# Reading the interface between a minibinder and LptC

Our target was LptC, a protein of the lipopolysaccharide export system in Gammaproteobacteria. Its sequence was: MIRQRHWPVMLLLALLAALSGWVYRQATQPVSPETAPTVRHPDAYATRARLSGYTPDGRLEYRLWAERMEHFPGDDSTELQRPYAELYRIDAPPWRISAHHGWVASQGEEIRLRGEVEIQRDGSPANRPVTAWSDSLDLWPGRDYAATDDKITYISDDLRVEAVGMRARLDTGELELLSGVRGVHTPARTTR

The site lay along a run of β-strand, together with the loop that followed it and some neighbouring side chains. Against it we had a 63-residue minibinder, which began as: SEEELRRRLLRLMERLVAEVEAAGLDLDTVVYVQGGRVHVLEARDELPFNPPPGVPYRYIPRR

This is the structural model for those sequences.
């Protein structure tokens, strides 16, 4: 296999977190002479923000919307309110991911999504459609890995599956359901 | 090469800046080059952006 370890997902969220902390540091903000409280406050924020990333060829690679982004300088983390991301692919329909809240670690090595997490990709000749819901989703883009310990509902075509816990390998598309697996057919009422 | 990639990214940045200016947005916009990509960040409210040395960028304030 090829020596490519970084995917657009990692680049998308890592760039957002790293950029915010880095930009604010360069602002040379005055520091109070007294020791600051141990409680951290955000040093930057944006509301109704949209970030778009383009390859050198001019191709749109990703788009991220959020109602609010807040950067915290102490641990160089970023919090997102109502994040929604579209991750574009050359040979497949885009991934669409949304949640009520997001947390991005320094440099985007770990991402935590919480609150009505929804993951969706349309079907194509090369892949089945996917829609999934959970209360949480954790991502490690550098490992091409995603997981949740919460209940997950997964729909592809006429199959609906519920389980507790899920692991996914983003580079292979391999999906593993951990426990409590139940499958139910949900026949479409279409004329075949 | 690095020079060819840098030239392409800067040319893309100029193109995207022109599109943003032509659109006349009621949003603050920053276009910048980092990590082998060009990024467009748009925000409705304050957008404090002070890039580090060596990062090419353009800031386009709302009208």
């Amino acid at each position: 296999m090829i020596r490519q370890r970084h995917w657009p997902v990692m680049l998308l969220l890592a760039l957002l977190a790293a950029l915010s902390g880095w930009v604010y540091r360069q602002a040379t903000q005055p520091v109070s002479p007294e020791t600051a409280p141990t409680v951290r406050h955000p040093d930057a924020y944006a509301t109704r923000a949209r970030l778009s990333g383009y390859t050198p060829d001019g191709r749109l690679e990703y788009r991220l919307w959020a109602e609010r982004m807040e950067h915290f300088p102490g641990d160089d983390s970023t919090e997102l309110q109502r994040p929604y991301a579209e991750l574009y692919r050359i040979d497949a329909p885009p991934w669409r991911i949304s949640a009520h809240h997001g947390w991005v670690a320094s440099q985007g090595e770990e991402i935590r999504l919480r609150g009505e997490v929804e993951i969706q990709r349309d079907g194509s000749p090369a892949n089945r459609p996917v829609t999934a819901w959970s209360d949480s989703l954790d991502l490690w883009p550098g490992r091409d890995y995603a997981a949740t310990d919460d209940k997950i509902t997964y729909i592809s075509d006429d199959l609906r599956v519920e389980a507790v816990g899920m692991r996914a390998r983003l580079d292979t598309g391999e999906l593993e359901l951990l426990s409590g697996v139940r499958g139910v057919h949900t026949p479409a009422r279409t004329t075949r | 090469s690095e020079e060819e990639l840098r030239r392409r990214l800067l040319r893309l940045m100029e193109r995207l800046v022109a599109e943003v200016e032509a659109a006349g947005l009621d949003l603050d916009t920053v276009v910048y080059v980092q990590g082998g990509r060009v990024h467009v960040l748009e925000a409705r409210d304050e957008l404090p952006f002070n890039p580090p040395p060596g990062v090419p960028y353009r800031y386009i304030p709302r009208r």

All the structures and binding outcomes you will meet here were predicted by computation, and none was measured.

In the starting model, the binder's second strand made backbone hydrogen bonds with target Arg50, Ser52 and Tyr54, while its first helix rested against target Tyr54, Pro56 and Gly58. Each mutant was built on the running best, initially this design, and its substitutions were carried forward only if the prediction improved.

## The first helix and the binder's sheet

We began with Leu9→Ile and Ala43→His, and this mutant's predicted grip on the target was hardly tighter or looser than before. On the helix, isoleucine met target Pro56 as leucine had. On the second strand, histidine only grazed target Ala46 through Ala49, just like alanine, so little changed at either spot.

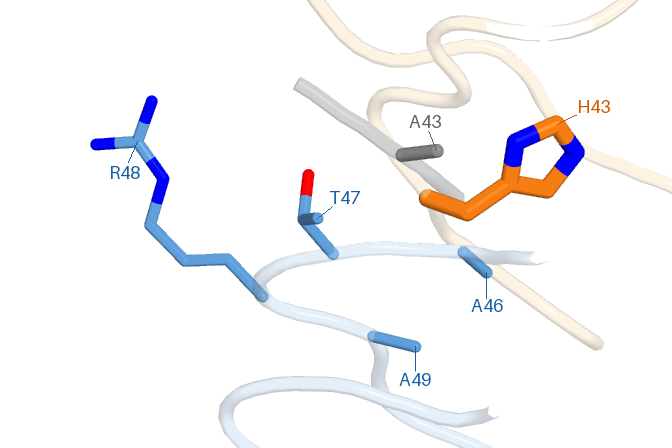
Binder Ala43→His beside target Ala46, Thr47, Arg48 and Ala49, with the old side chain gray, the new one orange and target residues blue. The close-ups each come from a single predicted structure, whose polar contacts are dashed; the description keeps to bonds found in a majority of the models.

Within the binder, Leu9→Arg with Tyr32→Val sharply decreased predicted affinity. Arginine scarcely reached target Pro56, and binder Leu5 lost its hold there too. On the first strand, valine gave up tyrosine's light contact with target Leu19 and Leu51. Either substitution could have cost nonpolar packing.

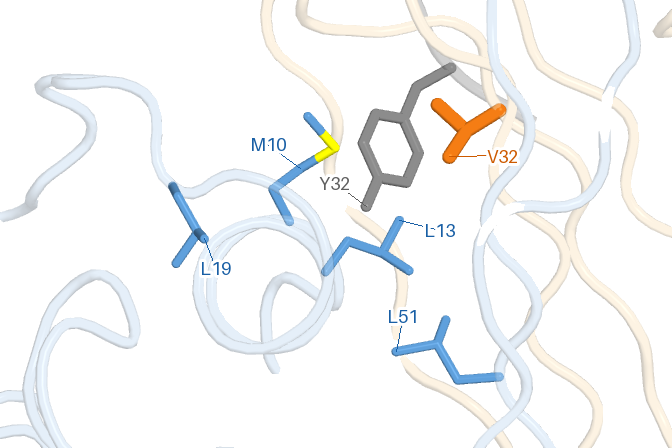
Binder Tyr32→Val with target Met10, Leu13, Leu19 and Leu51.

Following Arg8→Leu and Phe49→Ile, the modelled complex showed essentially unchanged binding. The binder shifted, but Leu8 still lay against target Pro56, suggesting that this contact needed no charge. Position 49, on the binder's third strand, had no lasting target contact with either side chain.

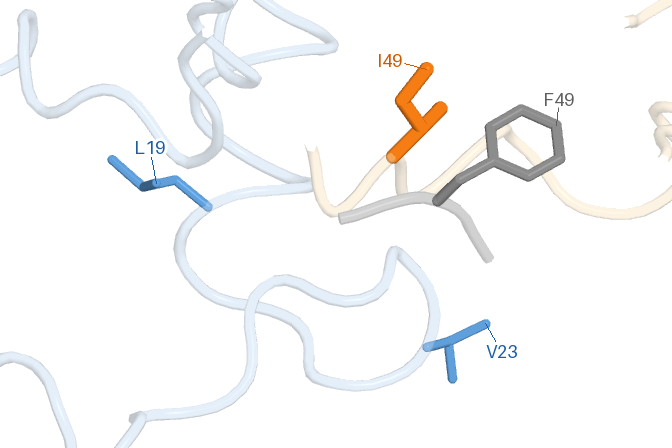
Binder Phe49→Ile with target Leu19 and Val23.

## Along the paired strands

The Val38→Ser, Glu42→Leu mutant was set against the running best, and its predicted binding was far inferior. Both second-strand positions kept their backbone hydrogen bonds, but leucine could not replace the salt bridge to target Arg50. The pose moved, bringing binder Glu46 and Pro48 to target Tyr45. Notice that keeping the backbone pairing was not enough, although we could not divide the blame between the side chains.

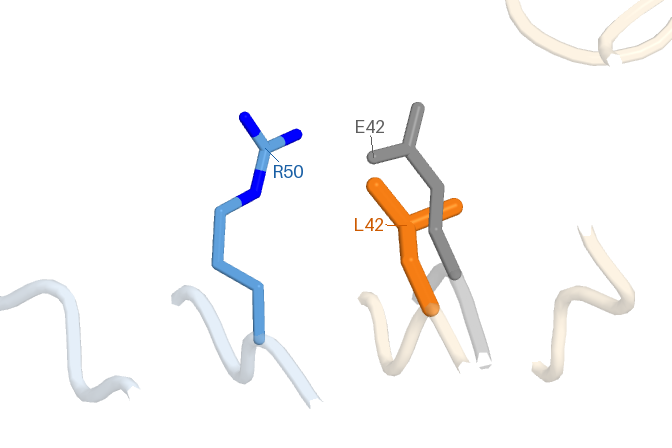
Binder Glu42→Leu beside target Arg50.

With the running best as the baseline, Val38→Glu alone greatly lowered computed affinity. Valine had paired its backbone with target Tyr54, whereas the mutant could not be placed reliably on the target. Perhaps a charge was unwelcome in nonpolar surroundings, but there were no trustworthy new contacts to confirm that.

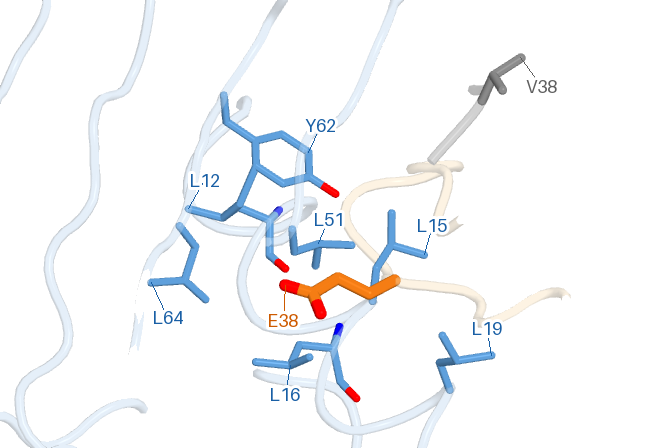
Binder Val38→Glu, laid onto the earlier design's pose, with target residues including Leu19, Leu51, Tyr62 and Leu64.

With Val38→Tyr and Asn50→Phe, the predicted grip was much looser than before. Tyr38 kept the backbone bond and added packing against target Tyr54, but binder Leu16 and Leu12 lost target Tyr54 and Gly58, respectively, as though the ring had crowded out the helix. In a binder loop, Phe50 only brushed target Gln26, where asparagine had packed. Binder Asp45 also lost its hydrogen bond to target Thr47, although new contacts formed nearby.

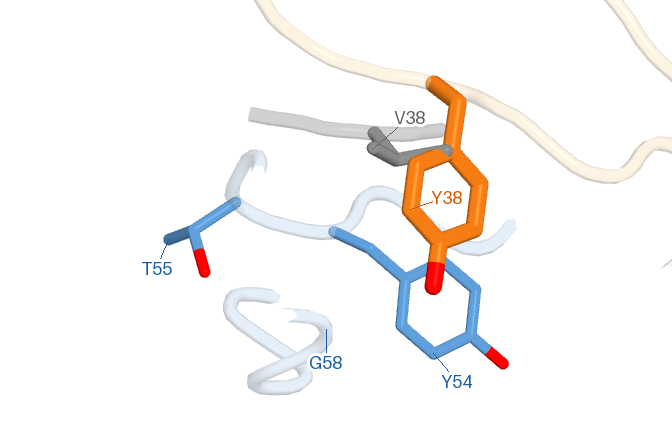
Binder Val38→Tyr with target Tyr54, Thr55 and Gly58.

Together, Val40→Gly and Val55→Tyr decreased the binder's expected affinity by a wide margin. Glycine kept the strand's backbone bond to target Ser52 but had no side chain to offer target Tyr54. The binder moved, and its Arg44 lost a backbone bond to target Thr47. Loop position 55 made no stable target contact either way, so I would suspect the glycine, which also tends to destabilize strands.

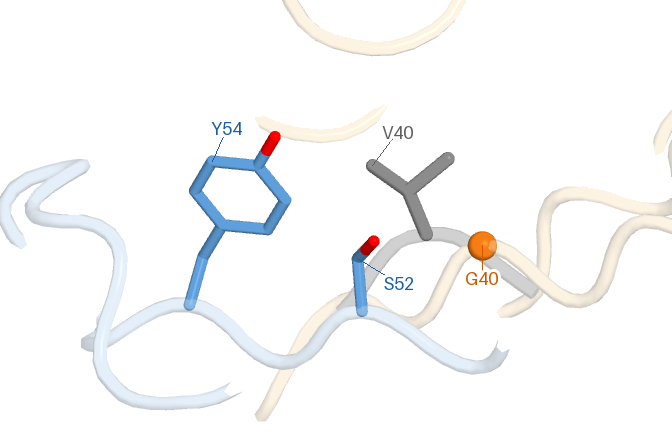
Binder Val40→Gly beside target Ser52 and Tyr54.

Following Arg37→Asp and Phe49→Leu, predicted binding stayed about the same. On the second strand, Arg37 had formed a salt bridge with target Glu61; aspartate put a like charge there instead, while still touching target Tyr54 in a shifted pose. Binder position 49 again had no steady partner. Apparently this salt bridge was dispensable.

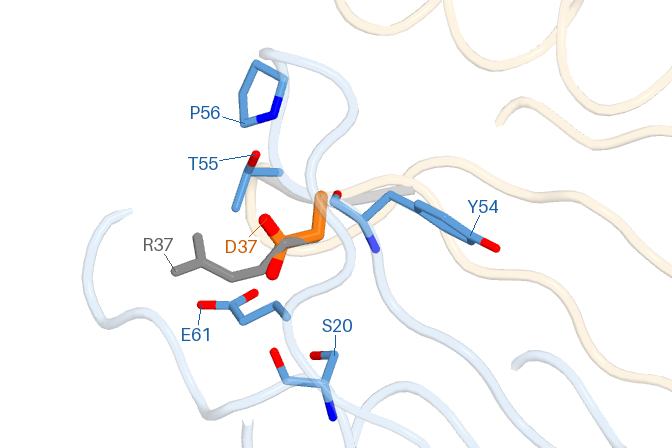
Binder Arg37→Asp, with the old binder laid onto the new pose, near target Tyr54, Thr55, Pro56 and Glu61.

Set against the running best, the Leu5→Phe, Leu41→His mutant was inferior in predicted binding. Phe5 retained the helix contact with target Pro56, and His41 on the strand kept target Leu51 while adding target Trp22. Further contacts appeared elsewhere, so the contacts did not explain the decline. Placing a polar ring against leucine was one possible cost.

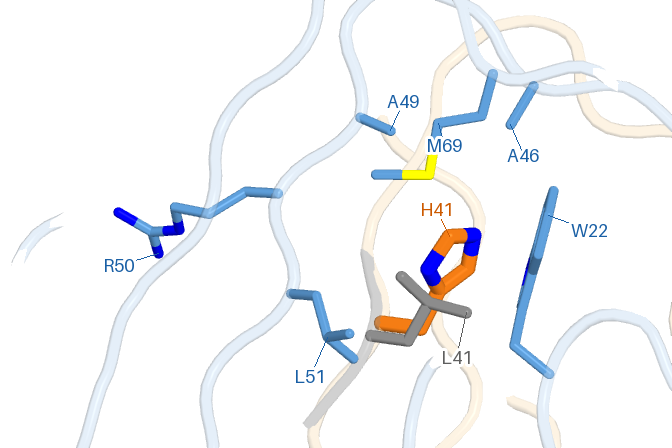
Binder Leu41→His with target Trp22, Ala46, Leu51 and Met69 among its neighbours.

Relative to the running best, Arg8→Leu with Arg44→Phe kept computed affinity near baseline. In the loop after the second strand, phenylalanine removed a positive charge close to target Arg48 and still packed there, its backbone bond moving from target Thr47 to Arg48. This time Leu8 lost target Pro56, while binder Glu46 gained target Tyr45. Gains and losses may have cancelled.

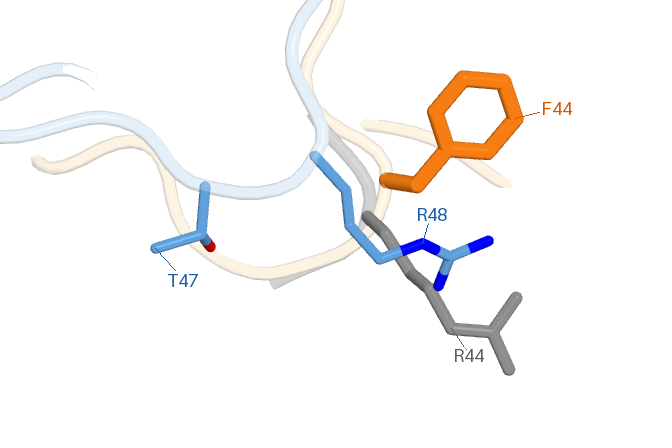
Binder Arg44→Phe beside target Thr47 and Arg48.

## Around target Tyr54 and Arg50

The Gln34→Tyr, Val40→Leu mutant was predicted to grip about as tightly as before. Tyr34, on the first strand, lost a faint contact with target Trp22. Leu40 kept the backbone bond to target Ser52 but no longer packed against target Tyr54. Losing that packing was therefore unlikely to be the whole explanation for the earlier glycine mutant.

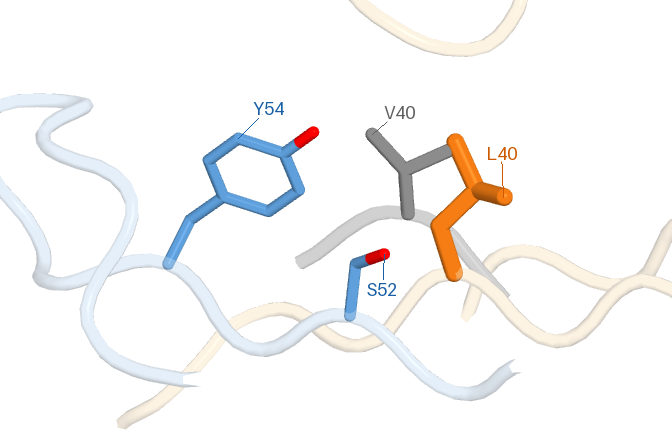
Binder Val40→Leu beside target Ser52 and Tyr54.

Within the binder, Leu16→Tyr and Arg37→Asn decreased modelled affinity. Both positions stayed against target Tyr54, and asparagine exchanged the salt bridge with target Glu61 for a hydrogen bond. Binder Asp45 lost its bond to target Thr47. Since aspartate had been tolerated at 37, the bulkier helix residue was a plausible culprit, though it was never tested alone.

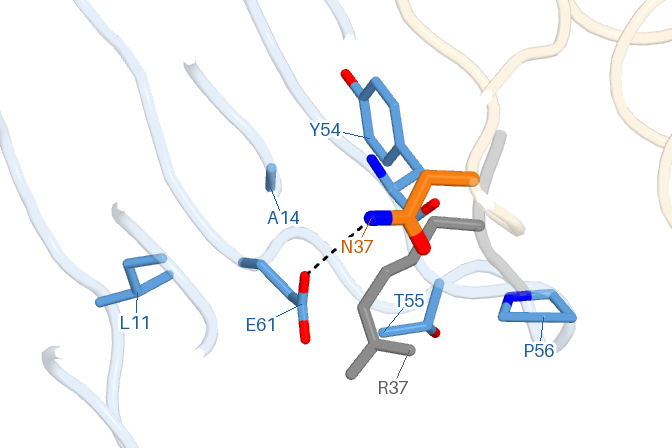
Binder Arg37→Asn with target residues including Ala14, Tyr54 and Glu61.

Following Tyr32→Phe and Arg37→Met, the complex showed improved predicted binding, and this mutant became the running best. Without the hydroxyl, Phe32 settled against target Leu51, which tyrosine had only skimmed. Met37 gave up the salt bridge but kept packing against target Tyr54 and Glu61, and added target Gly53 and Tyr62. Both substitutions plausibly suited a largely nonpolar surface, and neither could claim the credit alone.

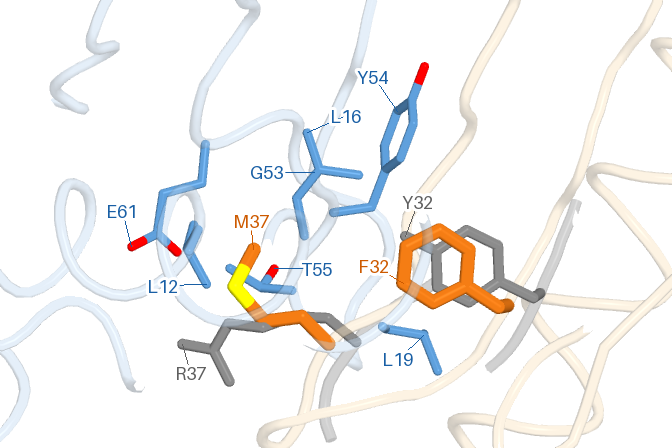
Binder Arg37→Met and Tyr32→Phe with target residues including Leu19, Gly53, Tyr54 and Glu61.

The Arg15→Tyr, Glu42→Ala mutant was set against this new running best, and its computed binding was far inferior. No dependable binding arrangement emerged. Beforehand, helix residue Arg15 had made no persistent target contact, whereas Glu42 had bridged to target Arg50. That pointed toward the lost acid, without excluding an effect on the helix.

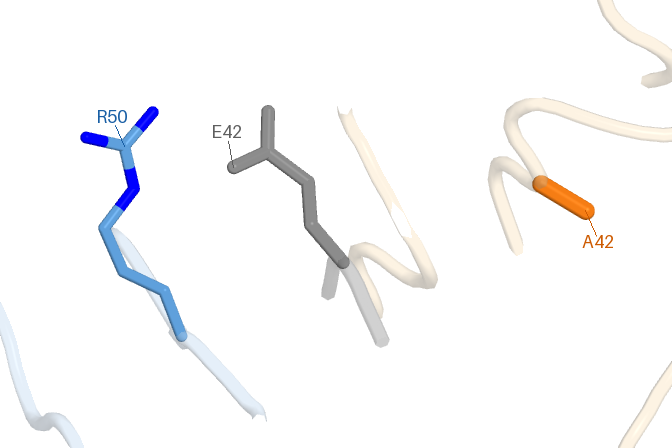
Binder Glu42→Ala, laid onto the earlier design's pose, beside target Arg50.

With the running best as the baseline, Val38→Ile lowered predicted affinity steeply. The backbone bond to target Tyr54 survived, and the contacts offered no explanation. Consider, though, that isoleucine added just one carbon. Alongside the serine, glutamate and tyrosine mutants, this suggested a position needing both valine's nonpolar character and its particular size.

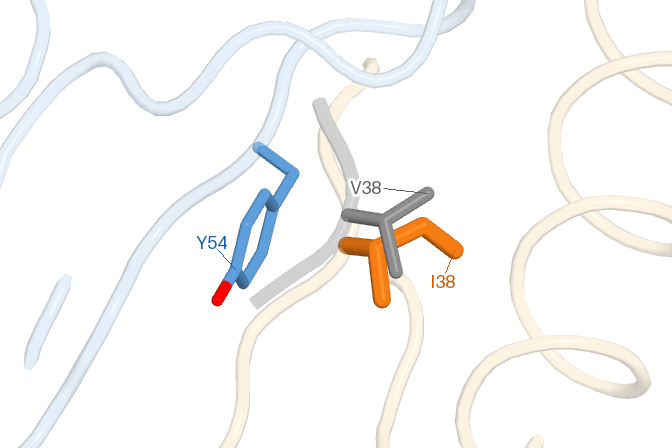
Binder Val38→Ile beside target Tyr54.

The Leu9→Lys, Glu42→Leu mutant's modelled grip was looser than before. Lys9 still leaned on target Pro56, but binder Arg8 no longer did. Leu42 again kept its backbone bond to target Arg50 without the salt bridge. A new contact between binder Leu47 and target Ala46 apparently did not compensate.

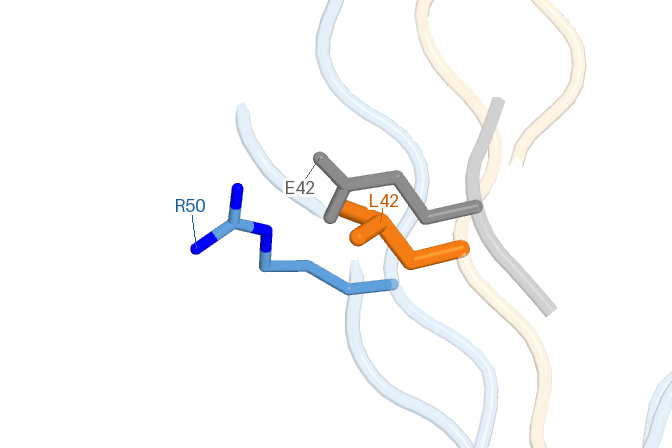
Binder Glu42→Leu next to target Arg50.

## The flanks of the strand pairing

Within the binder, Gly35→Phe and Glu42→Arg decreased expected affinity. Where the loop glycine had lacked a steady partner, Phe35 reached target Met10, Leu13, Ala14 and Ala17, and the shifted binder also met target Trp22 and Arg25. Arg42 kept the backbone bond to target Arg50, but two arginines cannot form a salt bridge. That loss may have outweighed the added packing.

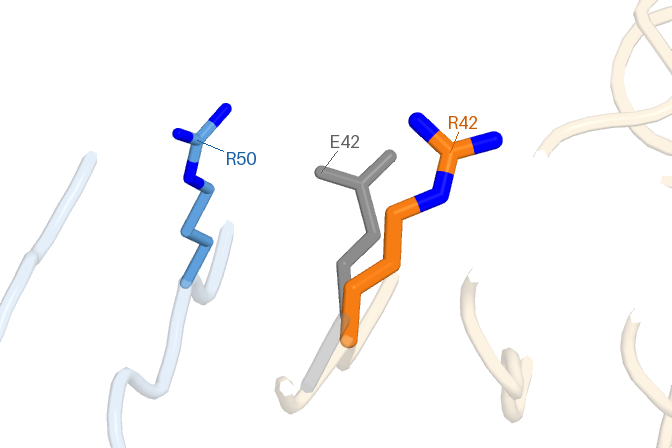
Binder Glu42→Arg beside target Arg50.

Following Pro48→Tyr, predicted binding improved, and the substitution was carried into the running best. On the third strand, proline had only grazed target Ala44 and Tyr45. Tyrosine packed against target Asp43 and Tyr45 and made a backbone hydrogen bond with the latter. Proline lacks a backbone NH, so replacing it plausibly let the strand pairing extend. As the pose adjusted, binder Asp45 gained a backbone bond to target Thr47, and binder Glu46 a salt bridge to target Arg68.

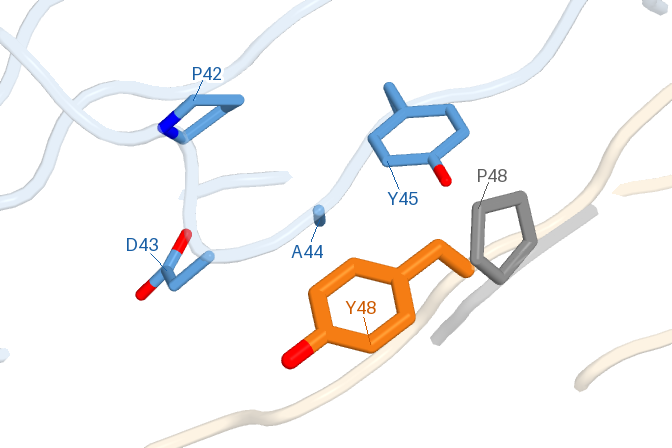
Binder Pro48→Tyr, with the old binder laid onto the new pose, beside target Pro42, Asp43, Ala44 and Tyr45.

## The interface as a whole

The best design overall carried Tyr32→Phe, Arg37→Met and Pro48→Tyr. It was predicted to bind far better than the start, with a confidently modelled interface, and it read: SEEELRRRLLRLMERLVAEVEAAGLDLDTVVFVQGGMVHVLEARDELYFNPPPGVPYRYIPRR

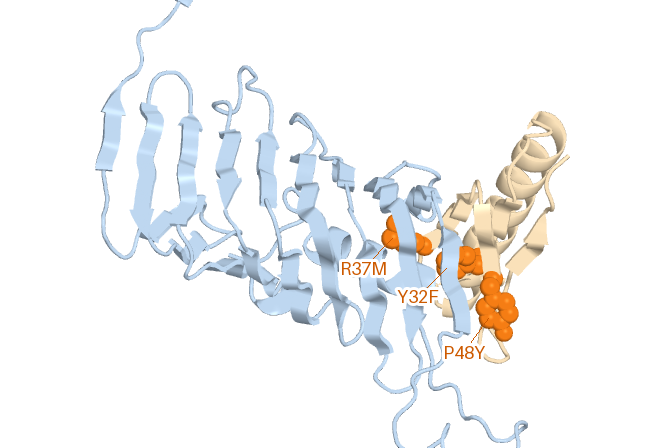
The whole final complex, with the target pale blue, the binder pale orange and the side chains that differ from the start as orange spheres.

So what did LptC want from a binder? The predictions favored extended backbone pairing, with binder positions 38, 40 and 42 holding target Tyr54, Ser52 and Arg50, and the stretch from 44 to 50 continuing toward target Asp43. At binder position 48 they favored tyrosine, which offered both a backbone NH and a ring for packing.

Among the other binder side chains, they favored valine at 38 and the nonpolar pair of Phe32, against target Leu51, and Met37, against target Tyr54 and Tyr62. They also appeared to favor glutamate at 42, facing target Arg50, an aliphatic residue at 9, over target Pro56, and valine or leucine at 40, although those positions changed only in double mutants.

The choices to avoid, on these predictions, were even a slight enlargement at 38, a polar residue there, and probably loss of the acid at 42, glycine at 40 or a positive charge at 9. Extra contacts alone were a poor guide, since several mutants gained them and were still predicted to bind less well.